# Nanobody substitutions against an Enterococcus rhodanese-like protein

The target was a rhodanese-like domain-containing protein from Enterococcus.

Target sequence: MIKSITVHELYFVYQKKDVVILDVRKTNEYIKKHLSHSISIPITSLPAQLNNLDTKKQYYIVGASNHSAQEITSYLIENGLQATYVIDNMKLFESRELTSPL

Starting nanobody, numbered sequentially along the chain: QVQLQESGGGLVQPGGSLRLSCAASGFTFSSRWMYWVRQAPEKGLEWVSTISPSGSFTYYKDSVKGRFTVSRDNAKNTLYLQMNSLKPEDAAQYYCAKNSGLPPKGSLAGLSRGQGTQVTVSS

Predicted complex (target, then binder):
Amino acid sequence: MIKSITVHELYFVYQKKDVVILDVRKTNEYIKKHLSHSISIPITSLPAQLNNLDTKKQYYIVGASNHSAQEITSYLIENGLQATYVIDNMKLFESRELTSPL
Amino acid sequence: QVQLQESGGGLVQPGGSLRLSCAASGFTFSSRWMYWVRQAPEKGLEWVSTISPSGSFTYYKDSVKGRFTVSRDNAKNTLYLQMNSLKPEDAAQYYCAKNSGLPPKGSLAGLSRGQGTQVTVSS
């Protein structure tokens, strides 16, 4: 079973040194609006970038849907990375709750 | 026991088509990323295609894009590779594969493969 994290839980961990928020949406979606402190690697570029990812870091995966985020998380885990996906992440971009401190 | 059985290879003329199949057992096929890799004589192992567990995401080596299509039927535990417009450089032993759980990220050596099926393209 692939682990997930809620938006609320992400607010407590996203600034930690060994945490990376990885946004796998299309580049234009990332540029339009994205989580602070996140990095952009679209799904189509991710296999080529895999060797640049650090096995010692915890990745939190933001996708266009729960389905896409979950599948990309499984890819990273199968390749030896520590990854968890953010559930219901579309609420983050629609409600602007991530721009508010918890 | 993990088992991967490739089939559907053969001899075709340039421009021809083949459809490879891979029967999978001994693991939860529907939850795993699956790969096609190939090896020509006296050459190293070469990545060809990758497909997500649901089939929603597919990836191809540049030289086969537009000619090859990877797909899966999770109800039948079967992986497919439709190969169209075959060229002599596509001749190889083709393997169905999954990650073995070994840690090297992005390594073809970490893939668990079947015995393969031979694709031969001759004029």

All structures and outcomes here were computed predictions, not laboratory measurements.

## Isoleucine in place of Lys105

The first variant put isoleucine in place of the nanobody's Lys105, in CDR3. That lysine lay against target Leu50, Asn51 and Asn79 and hydrogen-bonded to the backbone of target Leu53.

The predicted effect was strongly negative, so the starting design remained the reference. No reliable binding arrangement emerged. Isoleucine branches close to the backbone, which may have suited this loop poorly.

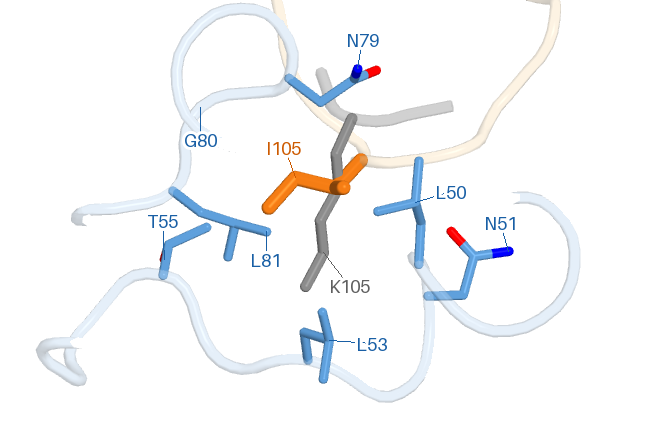
Isoleucine (orange) in place of Lys105 (gray), with target residues including Leu50, Asn51, Leu53 and Asn79 in blue. Throughout, dashed lines are the polar contacts of just the one model drawn; the discussion ignores those that don't recur across predictions.

## Histidine in place of Phe57

In CDR2, histidine replaced a phenylalanine that rested on target Ile43, Ser68 and Glu71.

This substitution had a large negative predicted effect and was dropped. The nanobody could not be placed with confidence. A smaller, more polar ring was probably a poor partner for the hydrophobic Ile43.

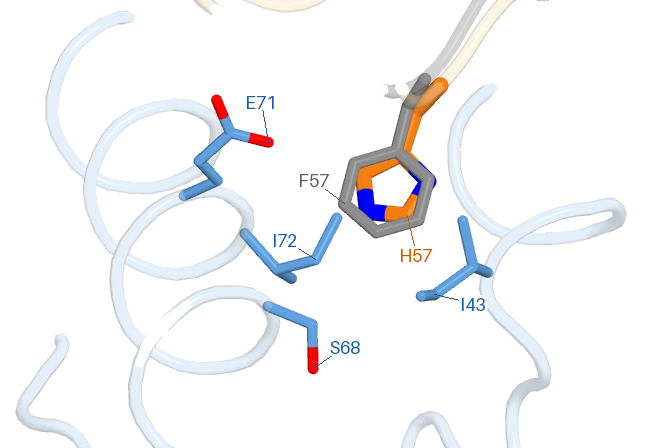
Histidine in place of Phe57, with target Ile43, Ser68, Glu71 and Ile72.

## Arginine in place of Ser31, serine in place of Gly106

Both substitutions enlarged residues with little contact. Ser31 in CDR1 grazed target Glu78, while Gly106 in CDR3 brushed target Leu50, Asn51 and Asn79.

The predicted effect was positive, and this variant became the reference. Ser106 hydrogen-bonded to Asn51, whereas Arg31 only skimmed target Met1 and Glu78. Either the new bond or a positive charge near the glutamate could have helped, but neither was tested alone.

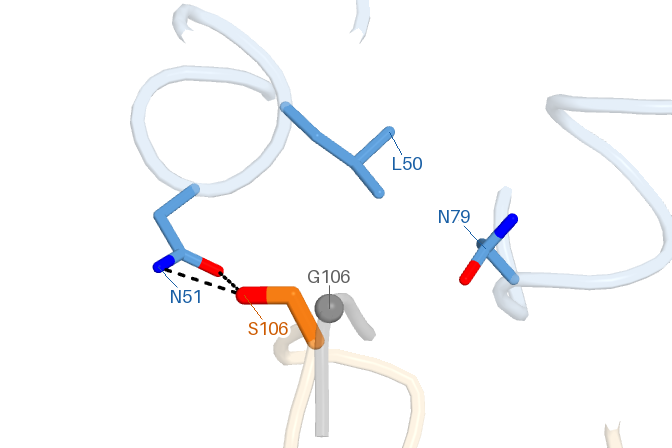
Serine in place of Gly106, with target Leu50, Asn51 and Asn79.

## Tryptophan in place of Arg31, threonine in place of Lys105

This pair removed two positive charges. In the reference, Arg31 lightly touched target Met1 and Glu78, and Lys105 now only grazed target Asn51.

The prediction turned sharply negative, leaving the reference unchanged. There was no dependable pose, and such faint original contacts did not explain so large a decline.

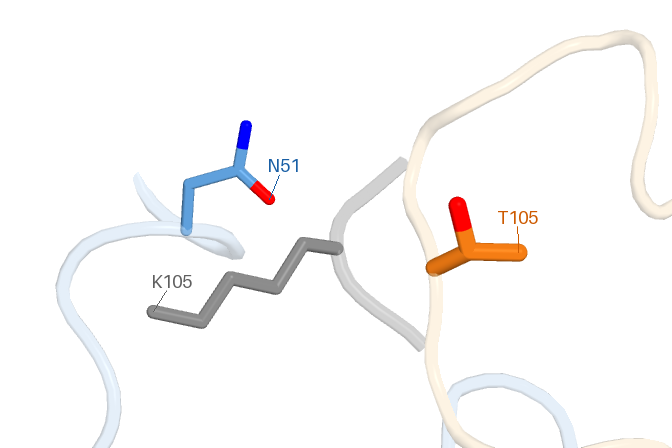
Threonine in place of Lys105, with target Asn51.

## Threonine in place of Arg32, tryptophan in place of Ser106

Arg32 in CDR1 lay against target Glu78 and formed a salt bridge with it. Ser106 supplied the hydrogen bond to target Asn51.

Together the substitutions had a strongly negative predicted effect, and neither was kept. The binding geometry became uncertain. Threonine offered no charge to pair with Glu78, and tryptophan may have crowded CDR3, so either could have been responsible.

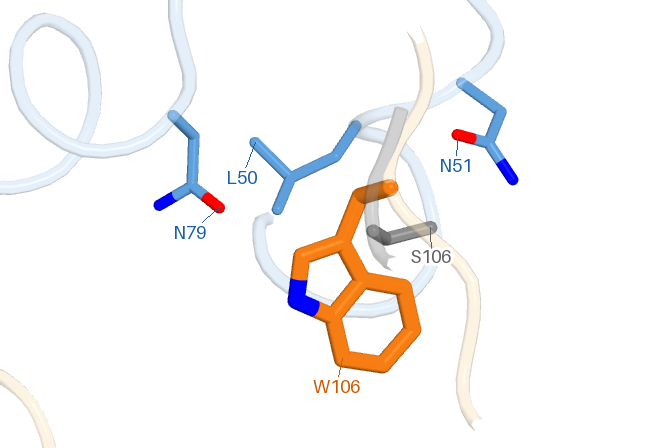
Tryptophan in place of Ser106, with target Leu50, Asn51 and Asn79.

## Histidine in place of Trp33

Trp33 in CDR1 covered Ile72, Tyr75 and Glu78 on a target helix. It also hydrogen-bonded to target Ser74 and the Glu71 backbone, while its own backbone bonded to Glu78.

With histidine there, the predicted effect was strongly negative, and tryptophan stayed. No convincing complex formed. Histidine can donate a hydrogen bond too, but its single ring probably could not span the same surface and reach the same partners.

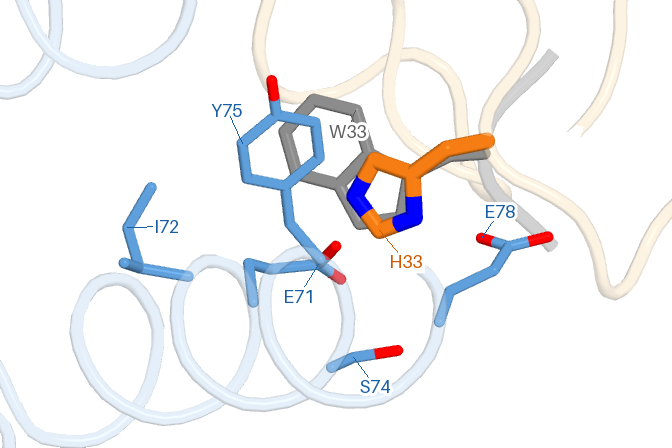
Histidine in place of Trp33, with target Glu71, Ile72, Ser74, Tyr75 and Glu78.

## Glycine in place of both Pro103 and Ser106

In CDR3, Pro103 had no consistent contact with the target, while Ser106 hydrogen-bonded to target Asn51.

A positive predicted effect made this the new reference, with Arg31 retained. Gly103 likewise had no steady partner, and the restored Gly106 only brushed target Leu50, Asn51 and Asn79. Nearby, Lys105 gained packing against target Leu81. A more flexible loop may have settled better, although the two glycines' contributions could not be separated.

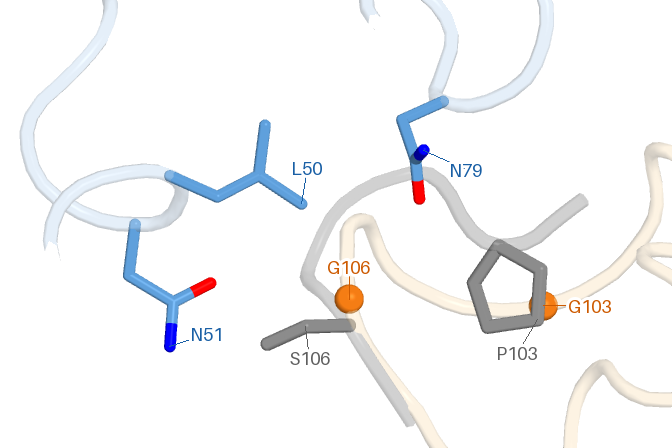
Glycine in place of Pro103 and Ser106, with target Leu50, Asn51 and Asn79.

## Histidine in place of Asn99, aspartate in place of Lys105

Asn99 in CDR3 hydrogen-bonded to target Asn79 and the Glu78 backbone. Lys105 contacted target Leu50, Asn51 and Leu81 and bonded to the Leu53 backbone.

The pair was discarded after a large negative predicted effect. With no trustworthy pose, the cause was unclear. Aspartate may have put a charge too near the leucines, or histidine may have fitted asparagine's space poorly.

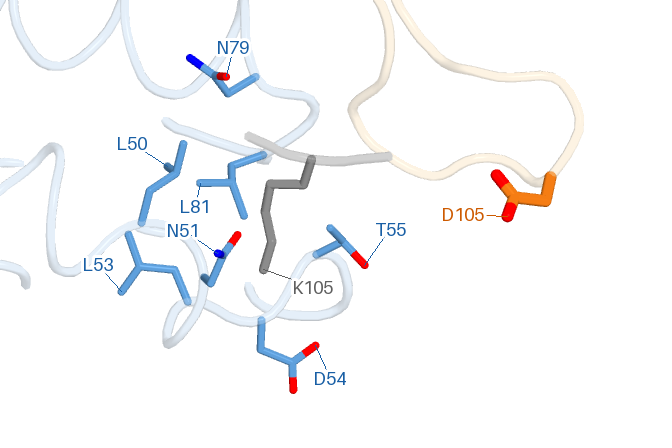
Aspartate in place of Lys105, laid onto the earlier design's pose, with target Leu50, Asn51, Leu53 and Leu81.

## Proline in place of Lys105

Here proline alone replaced the lysine that lay along target Leu50, Asn51 and Leu81 and bonded to the Leu53 backbone.

The predicted effect was positive, and proline was carried forward into the reference. Pro105 nestled against target Leu50, Thr55 and Leu81. The backbone of Gly106 gained a hydrogen bond to target Asn79, while Asn99 lost its bond to the target's Glu78 backbone. Proline's compact ring probably suited this largely nonpolar patch while fixing a useful turn. Since isoleucine had fared badly here, shape seemed to matter more than hydrophobicity alone.

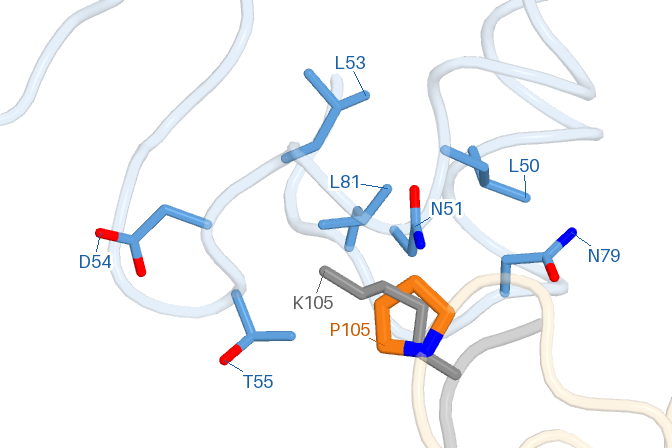
Proline in place of Lys105, with target Leu50, Thr55, Asn79 and Leu81.

## Phenylalanine in place of Trp33, arginine in place of Phe57

Two aromatic residues changed together. Trp33 engaged target Glu71, Ile72, Ser74, Tyr75 and Glu78, and Phe57 covered target Ile43, Ser68 and Glu71.

The predicted effect was heavily negative, and the reference stood. No well-defined pose remained. Phenylalanine lacked tryptophan's ring hydrogen-bond donor, and arginine brought charge toward Ile43, either of which might have been costly.

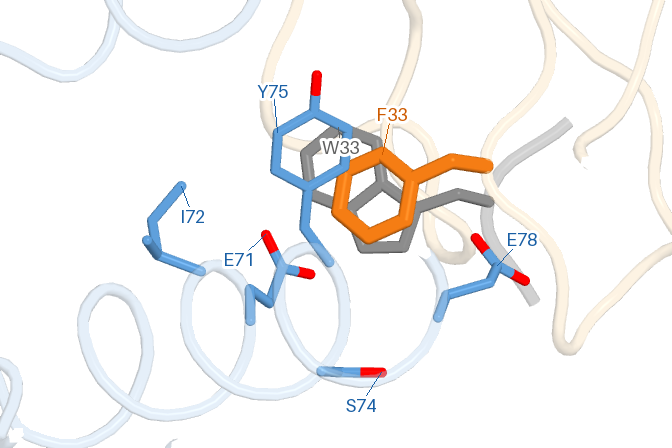
Phenylalanine in place of Trp33, with target Glu71, Ser74, Tyr75 and Glu78.

## Histidine in place of Arg32, tryptophan in place of Pro105

Arg32 made the salt bridge to target Glu78, and Pro105 sat against target Leu50, Thr55 and Leu81.

Both stayed in the reference, because replacing them had a strongly negative predicted effect. The variant's placement was unreliable. Histidine, being shorter and mostly neutral, probably paired poorly with Glu78, and tryptophan may have been too bulky for proline's site.

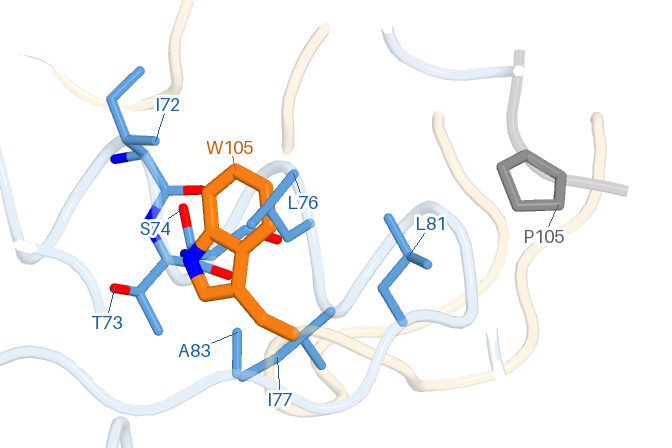
Tryptophan in place of Pro105, laid onto the earlier design's pose, with target Leu76, Ile77 and Leu81.

## Arginine in place of Pro53, lysine in place of Pro105

The nanobody's Pro53, in CDR2, just reached target Glu71 and Ser74. Pro105 rested on target Leu50, Thr55 and Leu81.

The predicted effect was negative, so both prolines stayed. Arg53 formed a salt bridge and a backbone hydrogen bond with Glu71 and leaned on Ser74. Lys105 bonded to the target backbone at Asn51 and Leu53 and contacted Asn51, Thr55 and Leu81. However, nanobody Ser52 lost its bond to Glu71, and Gly106 its bond to target Asn79. The added contacts apparently did not make up for those displaced.

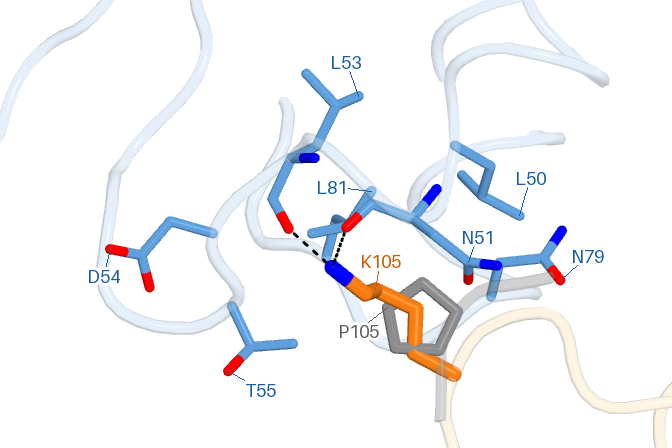
Lysine in place of Pro105, with target Asn51, Leu53, Thr55 and Leu81.

## Phenylalanine in place of Trp33, glycine in place of Ser56

Trp33 packed and hydrogen-bonded along the target helix from Glu71 to Glu78. Ser56 in CDR2 bonded to target His67.

A large negative predicted effect left the reference as it was. No credible pose emerged. Each substitution removed a hydrogen-bonding group, and the earlier histidine variant suggested that shrinking Trp33 could have been enough.

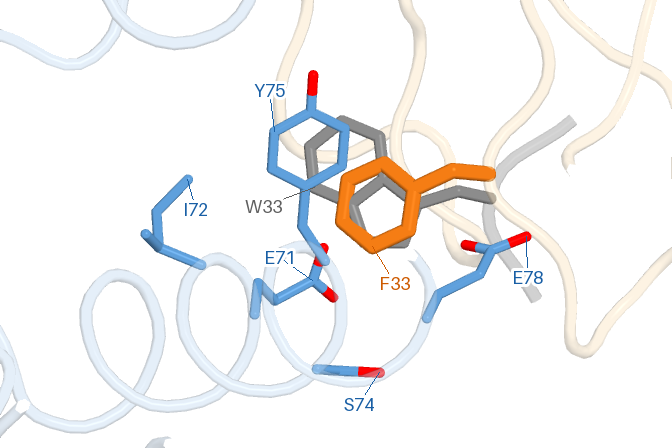
Phenylalanine in place of Trp33, with target Glu71, Ile72, Ser74 and Tyr75.

## Isoleucine in place of Trp33, valine in place of Gly106

Branched aliphatic residues replaced Trp33, which spanned target Glu71 to Glu78, and Gly106, whose backbone bonded to target Asn79.

The computed effect was strongly negative, and the variant was set aside. Its docking was uncertain. Isoleucine probably could not reproduce the broad indole contact, and valine may have restricted the CDR3 turn.

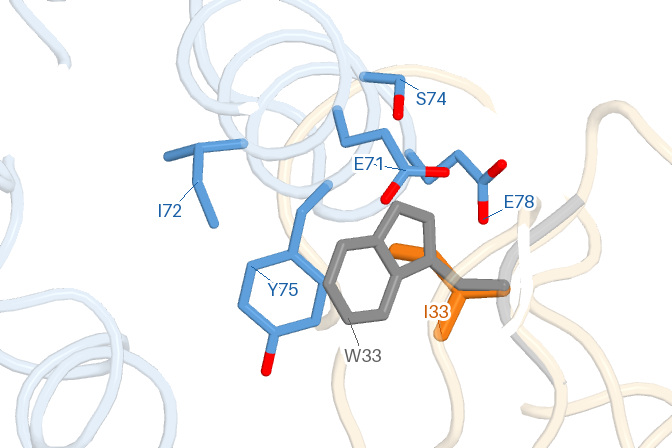
Isoleucine in place of Trp33, laid onto the earlier design's pose, with target Glu71, Tyr75 and Glu78.

## Phenylalanine in place of Ser54

Ser54 in CDR2 hydrogen-bonded to target His67 and Glu71, with a further bond from its backbone to Glu71.

Phenylalanine had a large negative predicted effect and was not retained. Its ring lay against both residues, the backbone bond survived, and nanobody Pro53 gained packing against Glu71. Yet the hydroxyl's bonds disappeared, as did the bond from nanobody Ser56 to His67. This polar patch seemed to favor hydrogen bonding over extra bulk.

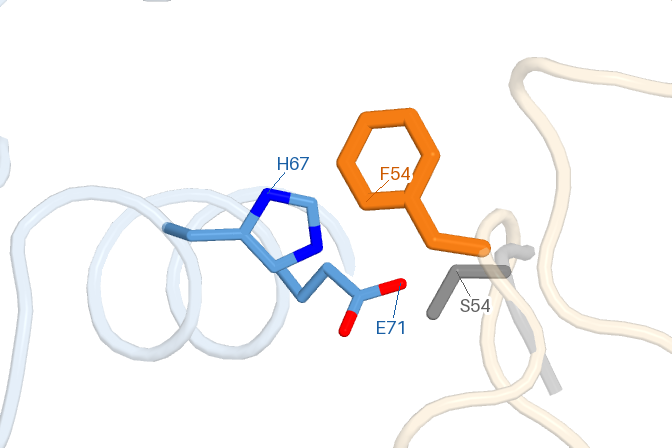
Phenylalanine in place of Ser54, with target His67 and Glu71.

## Tyrosine in place of Arg32, lysine in place of Pro105

Arg32 paired its charge with target Glu78, while Pro105 fitted against target Leu50, Thr55 and Leu81.

The predicted effect was strongly negative, and the reference held. Tyr32 merely grazed Glu78. Lys105 contacted target Asn51 and Leu81 and bonded to the Asn51 and Leu53 backbones. Nanobody Asn99 regained its bond to the Glu78 backbone, but Gly106 lost its bond to target Asn79. Because earlier references had tolerated Lys105, the missing salt bridge plausibly added to the damage, though it was not tested alone.

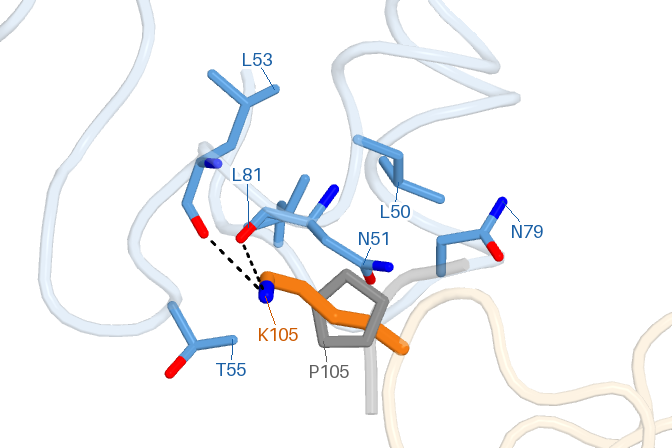
Lysine in place of Pro105, with target Asn51, Leu53, Asn79 and Leu81.

## What the predictions favored

The best design carried arginine in place of Ser31, glycine in place of Pro103 and proline in place of Lys105. Relative to the start, the predicted effect was strongly positive, with moderate confidence in the modelled interface.

Final sequence: QVQLQESGGGLVQPGGSLRLSCAASGFTFSRRWMYWVRQAPEKGLEWVSTISPSGSFTYYKDSVKGRFTVSRDNAKNTLYLQMNSLKPEDAAQYYCAKNSGLGPPGSLAGLSRGQGTQVTVSS

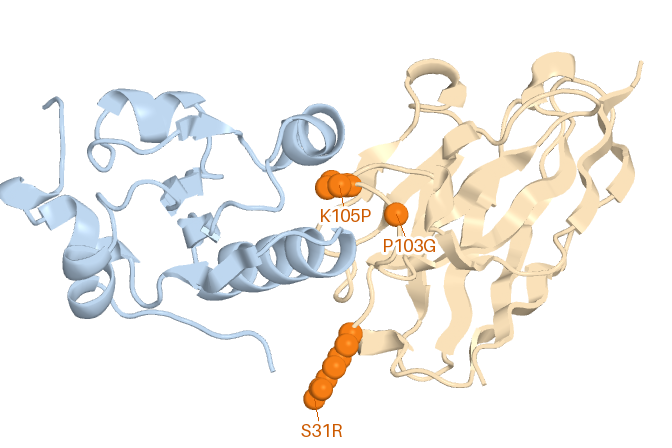
The final complex, with the target pale blue, the nanobody pale orange and side chains that differ from the start as orange spheres.

In CDR1, the predictions favored the large, hydrogen-bonding ring of Trp33 across the target helix, and the long, positive Arg32 beside target Glu78. In CDR2, they favored small hydroxyl side chains at 52, 54 and 56 for target His67 and Glu71, and the nonpolar ring of Phe57 on target Ile43. Nanobody Tyr59, never varied, extended the contact to target Thr44 and Pro47.

In CDR3, the preferred combination was a flexible Gly103, a compact Pro105 against target Leu50, Thr55 and Leu81, and hydrogen bonds from Asn99 and the Gly106 backbone to target Asn79.

The clearest choices to avoid were histidine at nanobody position 33 or 57, phenylalanine at 54 and isoleucine at 105. Paired substitutions argued less directly against other replacements for Trp33, losing the charge at 32, placing an acid at 105, or adding large or branched side chains at 105 and 106.